Student: The site on our target, the type III secretion needle E component from Paraburkholderia, is a helical surface where phenylalanine and leucines lie among charged and polar side chains. How does a nanobody cover the greasy part while satisfying its neighbours?

The target is: MNLDDEMRDLRQADDAISAAQSRIGRQFELLQALDRDGHNTGQAEKLLAEMQKALQVMIQYRATIAAAIDSIKAKKL

The starting nanobody is: QVQLQESGGGLVQPGGSLRLSCAASGSVVRNNGMGWYRQAPGKQREPVAISTSRGKTFYAEPVKGRFTISRDNAQNKVYLQMNSLKPEDTAVYYCWLDDPSTDEVSWGQGTQVTVSS

The predicted pose of the binder on its target:
């Protein structure tokens, strides 16, 4: 795996994380709207929990890519 | 349009605590969803905590167990108690209000929280 491949993977991970954070923001807004209107929030709460778990996995994956990049750069120095 | 004013930000050491306050114009806190978002440098604004108009609370995963949102309807304020602060909590914190009568969201100007040794 060369530096260019790792940098591309890092950008893709960052884009995925940004999109996931945006979806989580909309989920919080949905929870407020459902509760405000007296609707059951159970399904939306379960989905929020799953979205937050998925985000943590993406963040961990990004951390592994960042470490690989640092290792490549350290060898070149 | 409802005006929101945050206060209580500042510089604090890791492990420390801060309490943010958001004062709203008018008598709006009792009937509306309110919450806190934050924006770290170079990142998108993200939710931190919300308190629904009916008093339910929801938290972003990184802050669960450390942050507590509460409201005082009599004083027309919402609070964010932040405990066990970490450098990753460094951001501008924005108060937010959902006003269903206007179908608009109101934001404060933000208060800086910096967690650093």
């Amino acid at each position: 795996m060369n530096l260019d491949d790792e940098m591309r993977d890092l950008r893709q991970a960052d884009d995925a994380i940004s999109a996931a954070q945006s979806r989580i923001g909309r989920q919080f807004e949905l929870l407020q709207a459902l509760d405000r209107d007296g609707h059951n929030t159970g399904q939306a709460e379960k989905l929020l929990a799953e979205m937050q778990k998925a985000l943590q996995v993406m963040i961990q994956y990004r951390a592994t890519i960042a470490a690989a990049i640092d290792s490549i750069k350290a060898k070149k120095l | 349009q409802v005006q929101l004013q945050e206060s209580g930000g500042g510089l604090v050491q890791p492990g420390g605590s801060l309490r943010l306050s958001c004062a709203a114009s008018g008598s709006v806190v009792r009937n509306n969803g309110m919450g806190w978002y934050r924006q770290a440098p170079g990142k998108q604004r993200e939710p931190v905590a919300i308190s629904t108009s009916r008093g339910k609370t929801f938290y972003a995963e990184p802050v669960k167990g450390r942050f507590t949102i509460s409201r005082d309807n009599a004083q027309n304020k919402v609070y964010l108690q932040m405990n066990s602060l970490k450098p990753e909590d460094t951001a501008v914190y924005y108060c937010w209000l959902d006003d269903p009568s206007t179908d608009e969201v109101s934001w404060g100007q933000g208060t800086q929280v910096t967690v650093s040794s």

Tutor: We can compare candidates, numbering each chain sequentially rather than by an antibody scheme. All structures and binding effects here are computed, not measured in a laboratory.

Student: Would Ser51→Asn/Arg54→Asn/Lys56→His/Pro100→Trp hurt the nanobody's grip?

Tutor: Yes, it is predicted to weaken greatly, with no reliable pose. Originally, binder Arg54 and Lys56 hold target Asp35, and Lys56 also pairs with target Glu45. Losing both positive charges may matter, but four mutations share the blame.

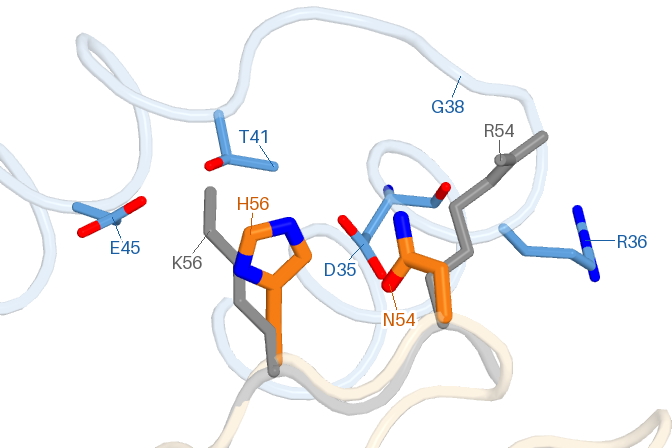
Arg54→Asn/Lys56→His overlaid on the earlier pose near target Asp35 and Glu45, with old side chains gray, new ones orange and target residues blue. Only one of the repeated predictions is pictured each time, with dashes for its possible hydrogen bonds; the text counts only contacts that most of the models share.

Student: What affinity change is expected for Thr52→Gly?

Tutor: A decrease, and the pose becomes uncertain. This CDR2 threonine rests against target Gln32 and Asp35, hydrogen-bonding to the latter. Glycine has no side chain for either job.

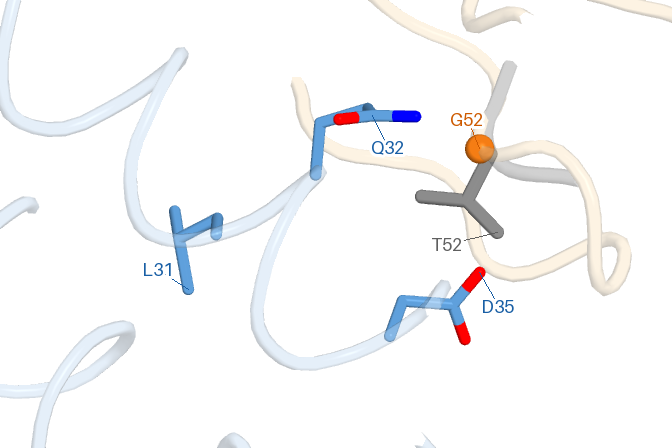
Thr52→Gly near target Leu31, Gln32 and Asp35.

Student: Is complex formation favoured by Ile50→Val/Arg54→Val/Phe58→Asp/Tyr59→Lys?

Tutor: It is strongly disfavoured in the prediction, with no dependable pose. Binder Ile50 covers target Phe28, and binder Phe58 lies against target Leu31 and Glu45. Aspartate there could repel the glutamate, though its effect isn't isolated.

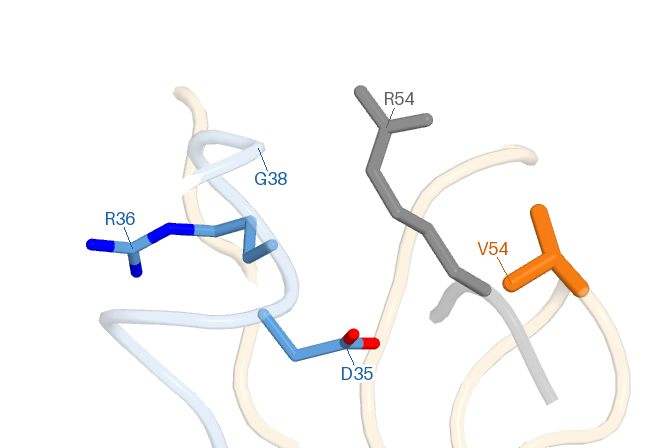
Arg54→Val overlaid on the earlier pose near target Asp35 and Arg36.

Student: Is Phe58→Tyr harmful or helpful?

Tutor: Helpful, the model says, so it enters the working design. The ring keeps target Leu31 and Glu45, adds Phe28 and Leu48, and hydrogen-bonds to Glu45. Tyrosine seems suited to a hydrophobic patch with an acidic rim.

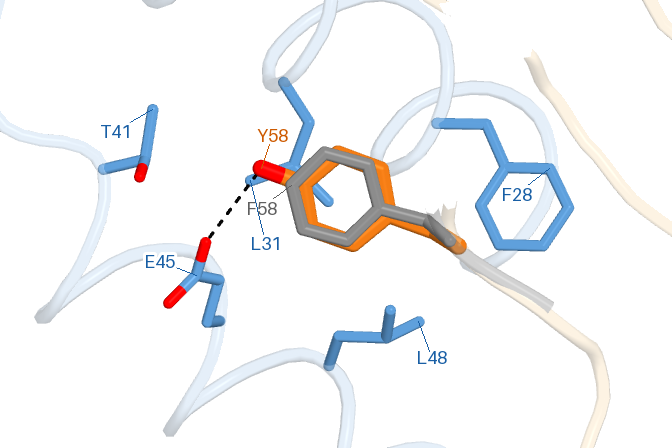
Phe58→Tyr among target Phe28, Leu31, Glu45 and Leu48.

Student: Would Arg54→Tyr loosen the hold?

Tutor: Yes, predicted binding falls sharply, and no convincing pose emerges. The arginine lies along target Asp35 and Arg36; a rigid, neutral ring may be a poor substitute for its flexible, charged arm.

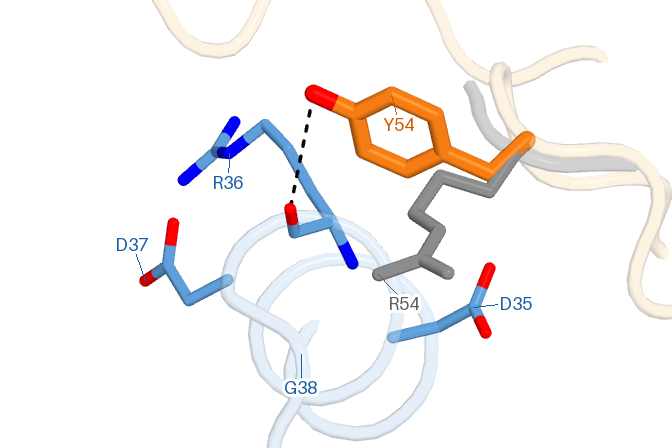
Arg54→Tyr near target Asp35, Arg36 and Asp37.

Student: What should Met34→Val/Tyr58→Phe/Asp98→Gln/Val105→Leu do to affinity?

Tutor: Nothing to speak of is expected, so the working design stays. Phenylalanine loses the hydrogen bond to target Glu45 but keeps the packing, while the other positions make little or no contact. That cautions against crediting the hydroxyl's bond alone for the earlier gain.

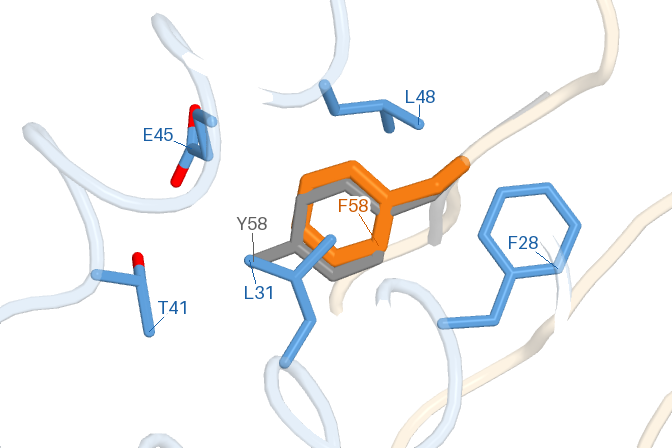
Tyr58→Phe among target Phe28, Leu31, Glu45 and Leu48.

Student: Does Pro100→Asp favour or disfavour the complex?

Tutor: It favours it in the prediction, and is carried forward. This CDR3 proline only grazes target Arg36, whereas aspartate settles against it in a salt bridge. The opposite charges plausibly explain the gain.

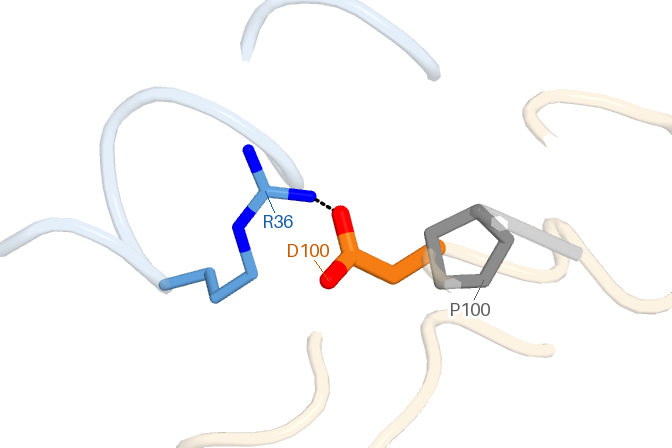
Pro100→Asp beside target Arg36.

Student: Does Asp98→Asn help or harm?

Tutor: Neither; it is modelled as roughly neutral and isn't kept. The aspartate sits near target Glu29, a like charge, and asparagine merely brushes it. Any relief of repulsion appears to buy little.

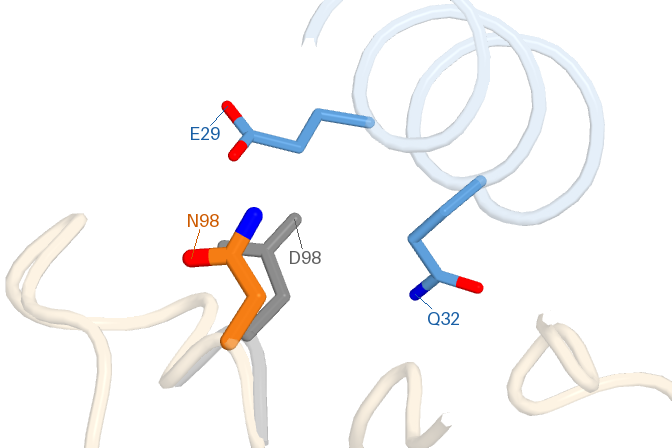
Asp98→Asn near target Glu29 and Gln32.

Student: Would Lys56→His alone hurt the grip?

Tutor: Yes, a large loss is predicted. Histidine still touches target Asp35, even hydrogen-bonding to it, but lysine's hydrogen bond to target Thr41 and salt bridge with Glu45 vanish. Shorter and mostly neutral, histidine probably lacks the reach and charge.

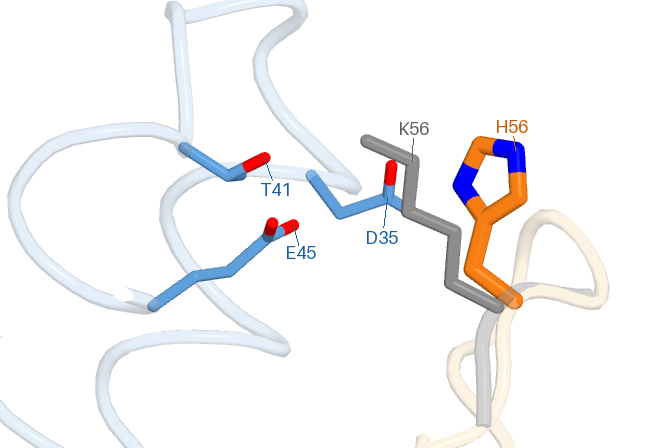
Lys56→His near target Asp35, Thr41 and Glu45.

Student: How is affinity expected to change with Lys56→Arg/Tyr58→Gln/Tyr59→Ile/Trp96→Arg?

Tutor: It drops steeply, although binder Arg56 retains target Thr41 and Glu45, and binder Arg96 pairs with target Glu29. Position 58 loses target Glu45, position 59 loses its backbone hydrogen bond to target Gln52, and framework contacts shift. A new salt bridge doesn't guarantee a better interface.

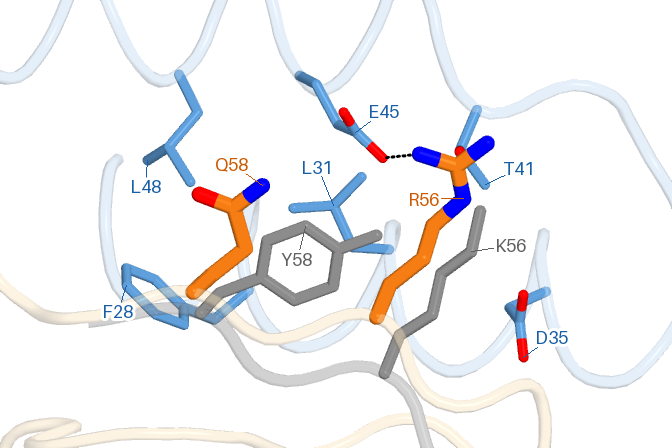
Tyr58→Gln/Lys56→Arg near target Phe28, Leu31, Asp35 and Glu45.

Student: Is the complex favoured by Asp103→Gly?

Tutor: Predicted formation is essentially unaffected, and the working design stands. Neither residue at this CDR3 position makes steady contact with the target.

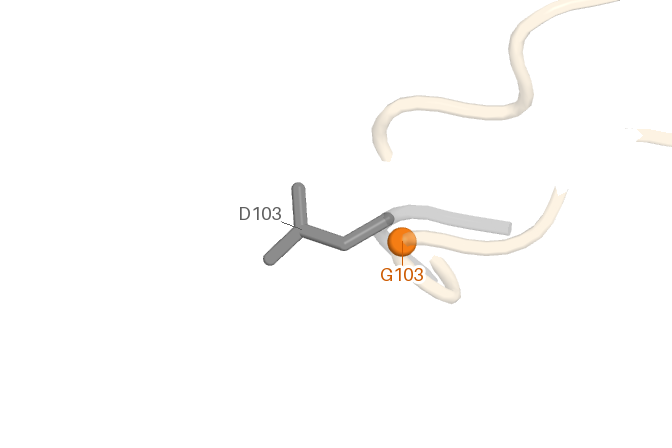
Asp103→Gly, with no target residue close enough to draw.

Student: Is Ile50→Arg/Thr52→Lys/Gly55→Arg/Asp98→Glu helpful or harmful?

Tutor: Very harmful by prediction, leaving no trustworthy pose. Long, charged side chains replace the isoleucine on target Phe28 and the threonine against target Gln32 and Asp35. Crowding is plausible, but no single culprit is established.

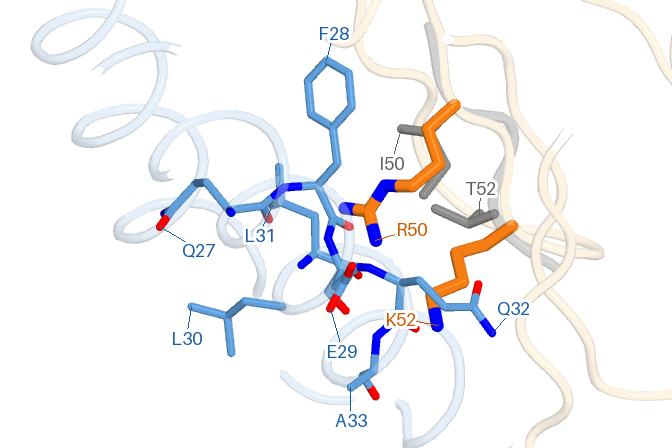
Thr52→Lys/Ile50→Arg overlaid on the earlier pose near target Phe28, Leu31 and Gln32.

Student: Would Ser53→Arg weaken the hold?

Tutor: Yes, severely, in the model. Serine hydrogen-bonds to target Gln32 through both backbone and side chain; arginine loses both bonds and only skims target Asp35 and Arg36. Framework contacts with target Gln21 go too, suggesting that the bulk shifts the nanobody.

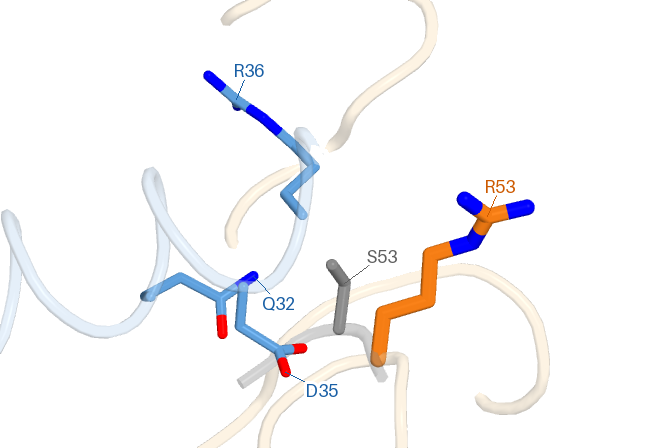
Ser53→Arg near target Gln32, Asp35 and Arg36.

Student: What affinity change is expected from Asn32→Ser/Met34→Val/Asp103→Gly/Val105→Ser?

Tutor: An increase, making this the working design. These CDR1 and CDR3 positions hardly touch the target, before or after. Elsewhere, binder Lys56 gains a salt bridge with target Asp35, and binder Trp96 and Asp98 meet target Gln32, though binder Asp100 loses its salt bridge. The effect may be indirect, and no one mutation can claim it.

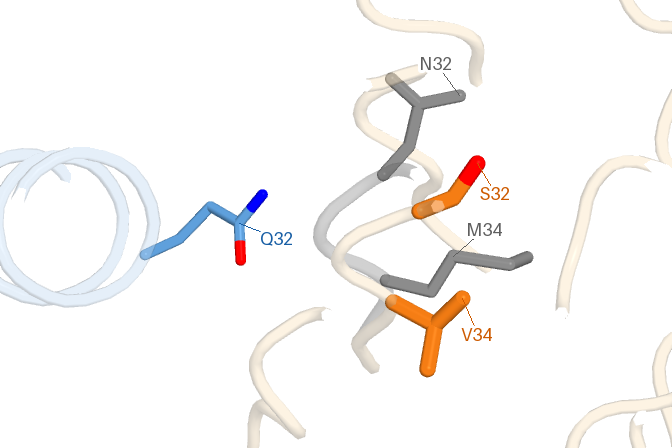
Asn32→Ser/Met34→Val in the binder, near target Gln32.

Student: Does Gly33→Asn favour complex formation?

Tutor: It is predicted to disfavour it heavily, with no settled pose. This CDR1 glycine makes only glancing contact with target Gln32, so contacts explain little. Perhaps a side chain lacks room or distorts the loop.

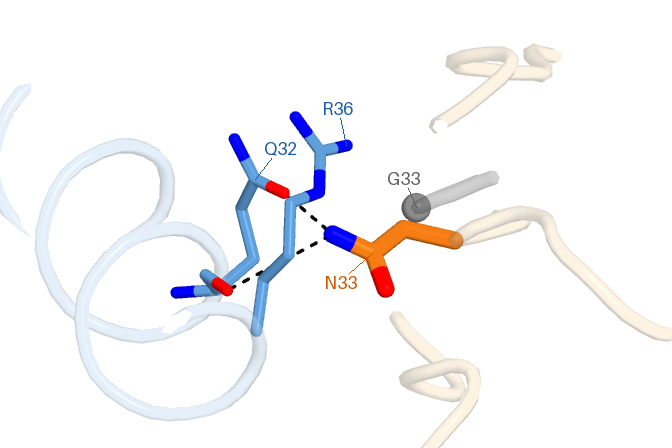
Gly33→Asn near target Gln32 and Arg36.

Student: Is Tyr58→Arg harmful or helpful?

Tutor: Harmful, according to the model. Arginine forms a salt bridge with target Glu45 and keeps Phe28 and Leu48, but gives up Leu31, while binder Lys56 loses target Thr41. Charge apparently cannot replace the ring's broad surface.

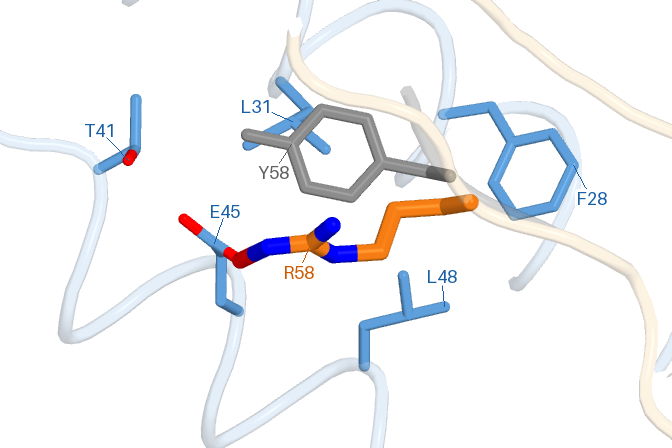
Tyr58→Arg among target Phe28, Leu31, Glu45 and Leu48.

Student: Would Thr52→Tyr hurt the grip?

Tutor: Yes, predicted binding is far weaker, without a credible pose. Tyrosine also has a hydroxyl, but much farther out. Given the glycine result, the spot against target Gln32 and Asp35 seems to need threonine's compact, polar shape.

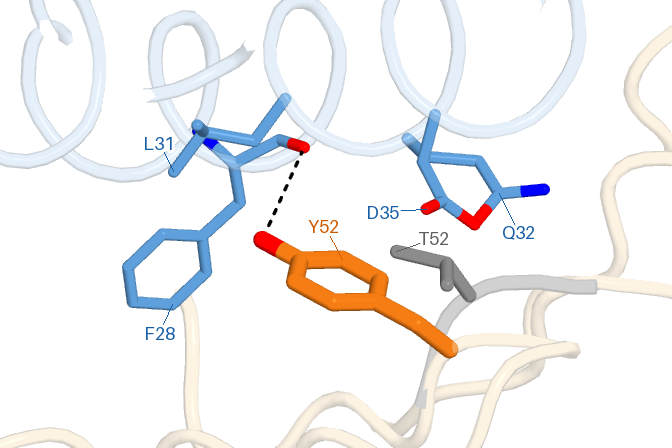
Thr52→Tyr near target Leu31, Gln32 and Asp35.

Student: What does Tyr58→Thr do to expected affinity?

Tutor: It lowers it greatly. Threonine still touches target Phe28 and Leu31 but loses Glu45 and Leu48, and binder Lys56 lets go of target Asp35. It is probably too short to span the patch.

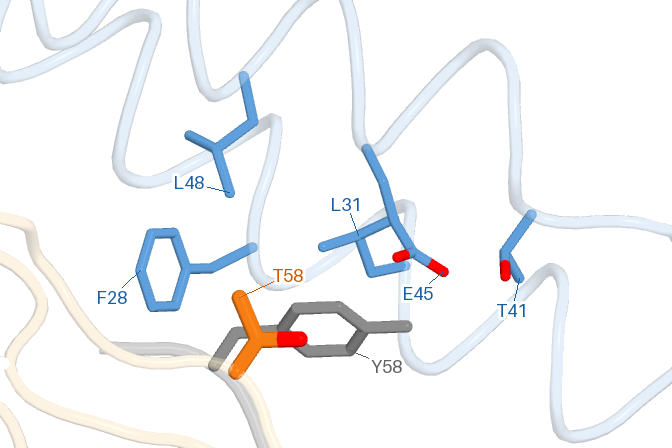
Tyr58→Thr among target Phe28, Leu31, Glu45 and Leu48.

Student: Which design comes out best?

Tutor: The one carrying Asn32→Ser/Met34→Val/Phe58→Tyr/Pro100→Asp/Asp103→Gly/Val105→Ser, predicted to bind far better than the start, with a confidently modelled interface.

Its sequence is: QVQLQESGGGLVQPGGSLRLSCAASGSVVRNSGVGWYRQAPGKQREPVAISTSRGKTYYAEPVKGRFTISRDNAQNKVYLQMNSLKPEDTAVYYCWLDDDSTGESSWGQGTQVTVSS

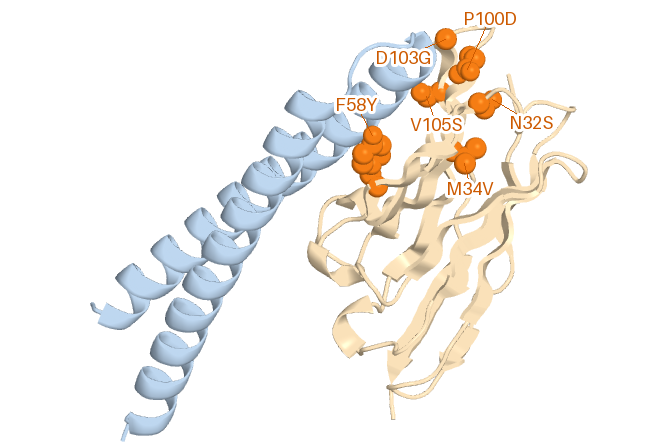
The whole final complex, with the target pale blue, the binder pale orange and side chains that differ from the start as orange spheres.

Student: So what does this target want from a binder?

Tutor: The predictions favour an aromatic ring, preferably tyrosine, at binder position 58, spanning target Phe28, Leu31, Leu48 and Glu45, with binder Pro47 and Ile50 also covering Phe28. Around target Gln32 and Asp35, they favour small, polar Thr52 and Ser53 and long, positive Arg54 and Lys56 in the binder. Acidic CDR3 residues suit target Arg36: in the final model, binder Asp98 makes the salt bridge, while Asp100 lies against that arginine and hydrogen-bonds to target Gln32.

They argue for keeping glycine at binder position 33, and against bulk at 52 or 53, stripping the side chain from 52, losing the charge at 54 or 56, and trading the ring at 58 for a short or charged side chain.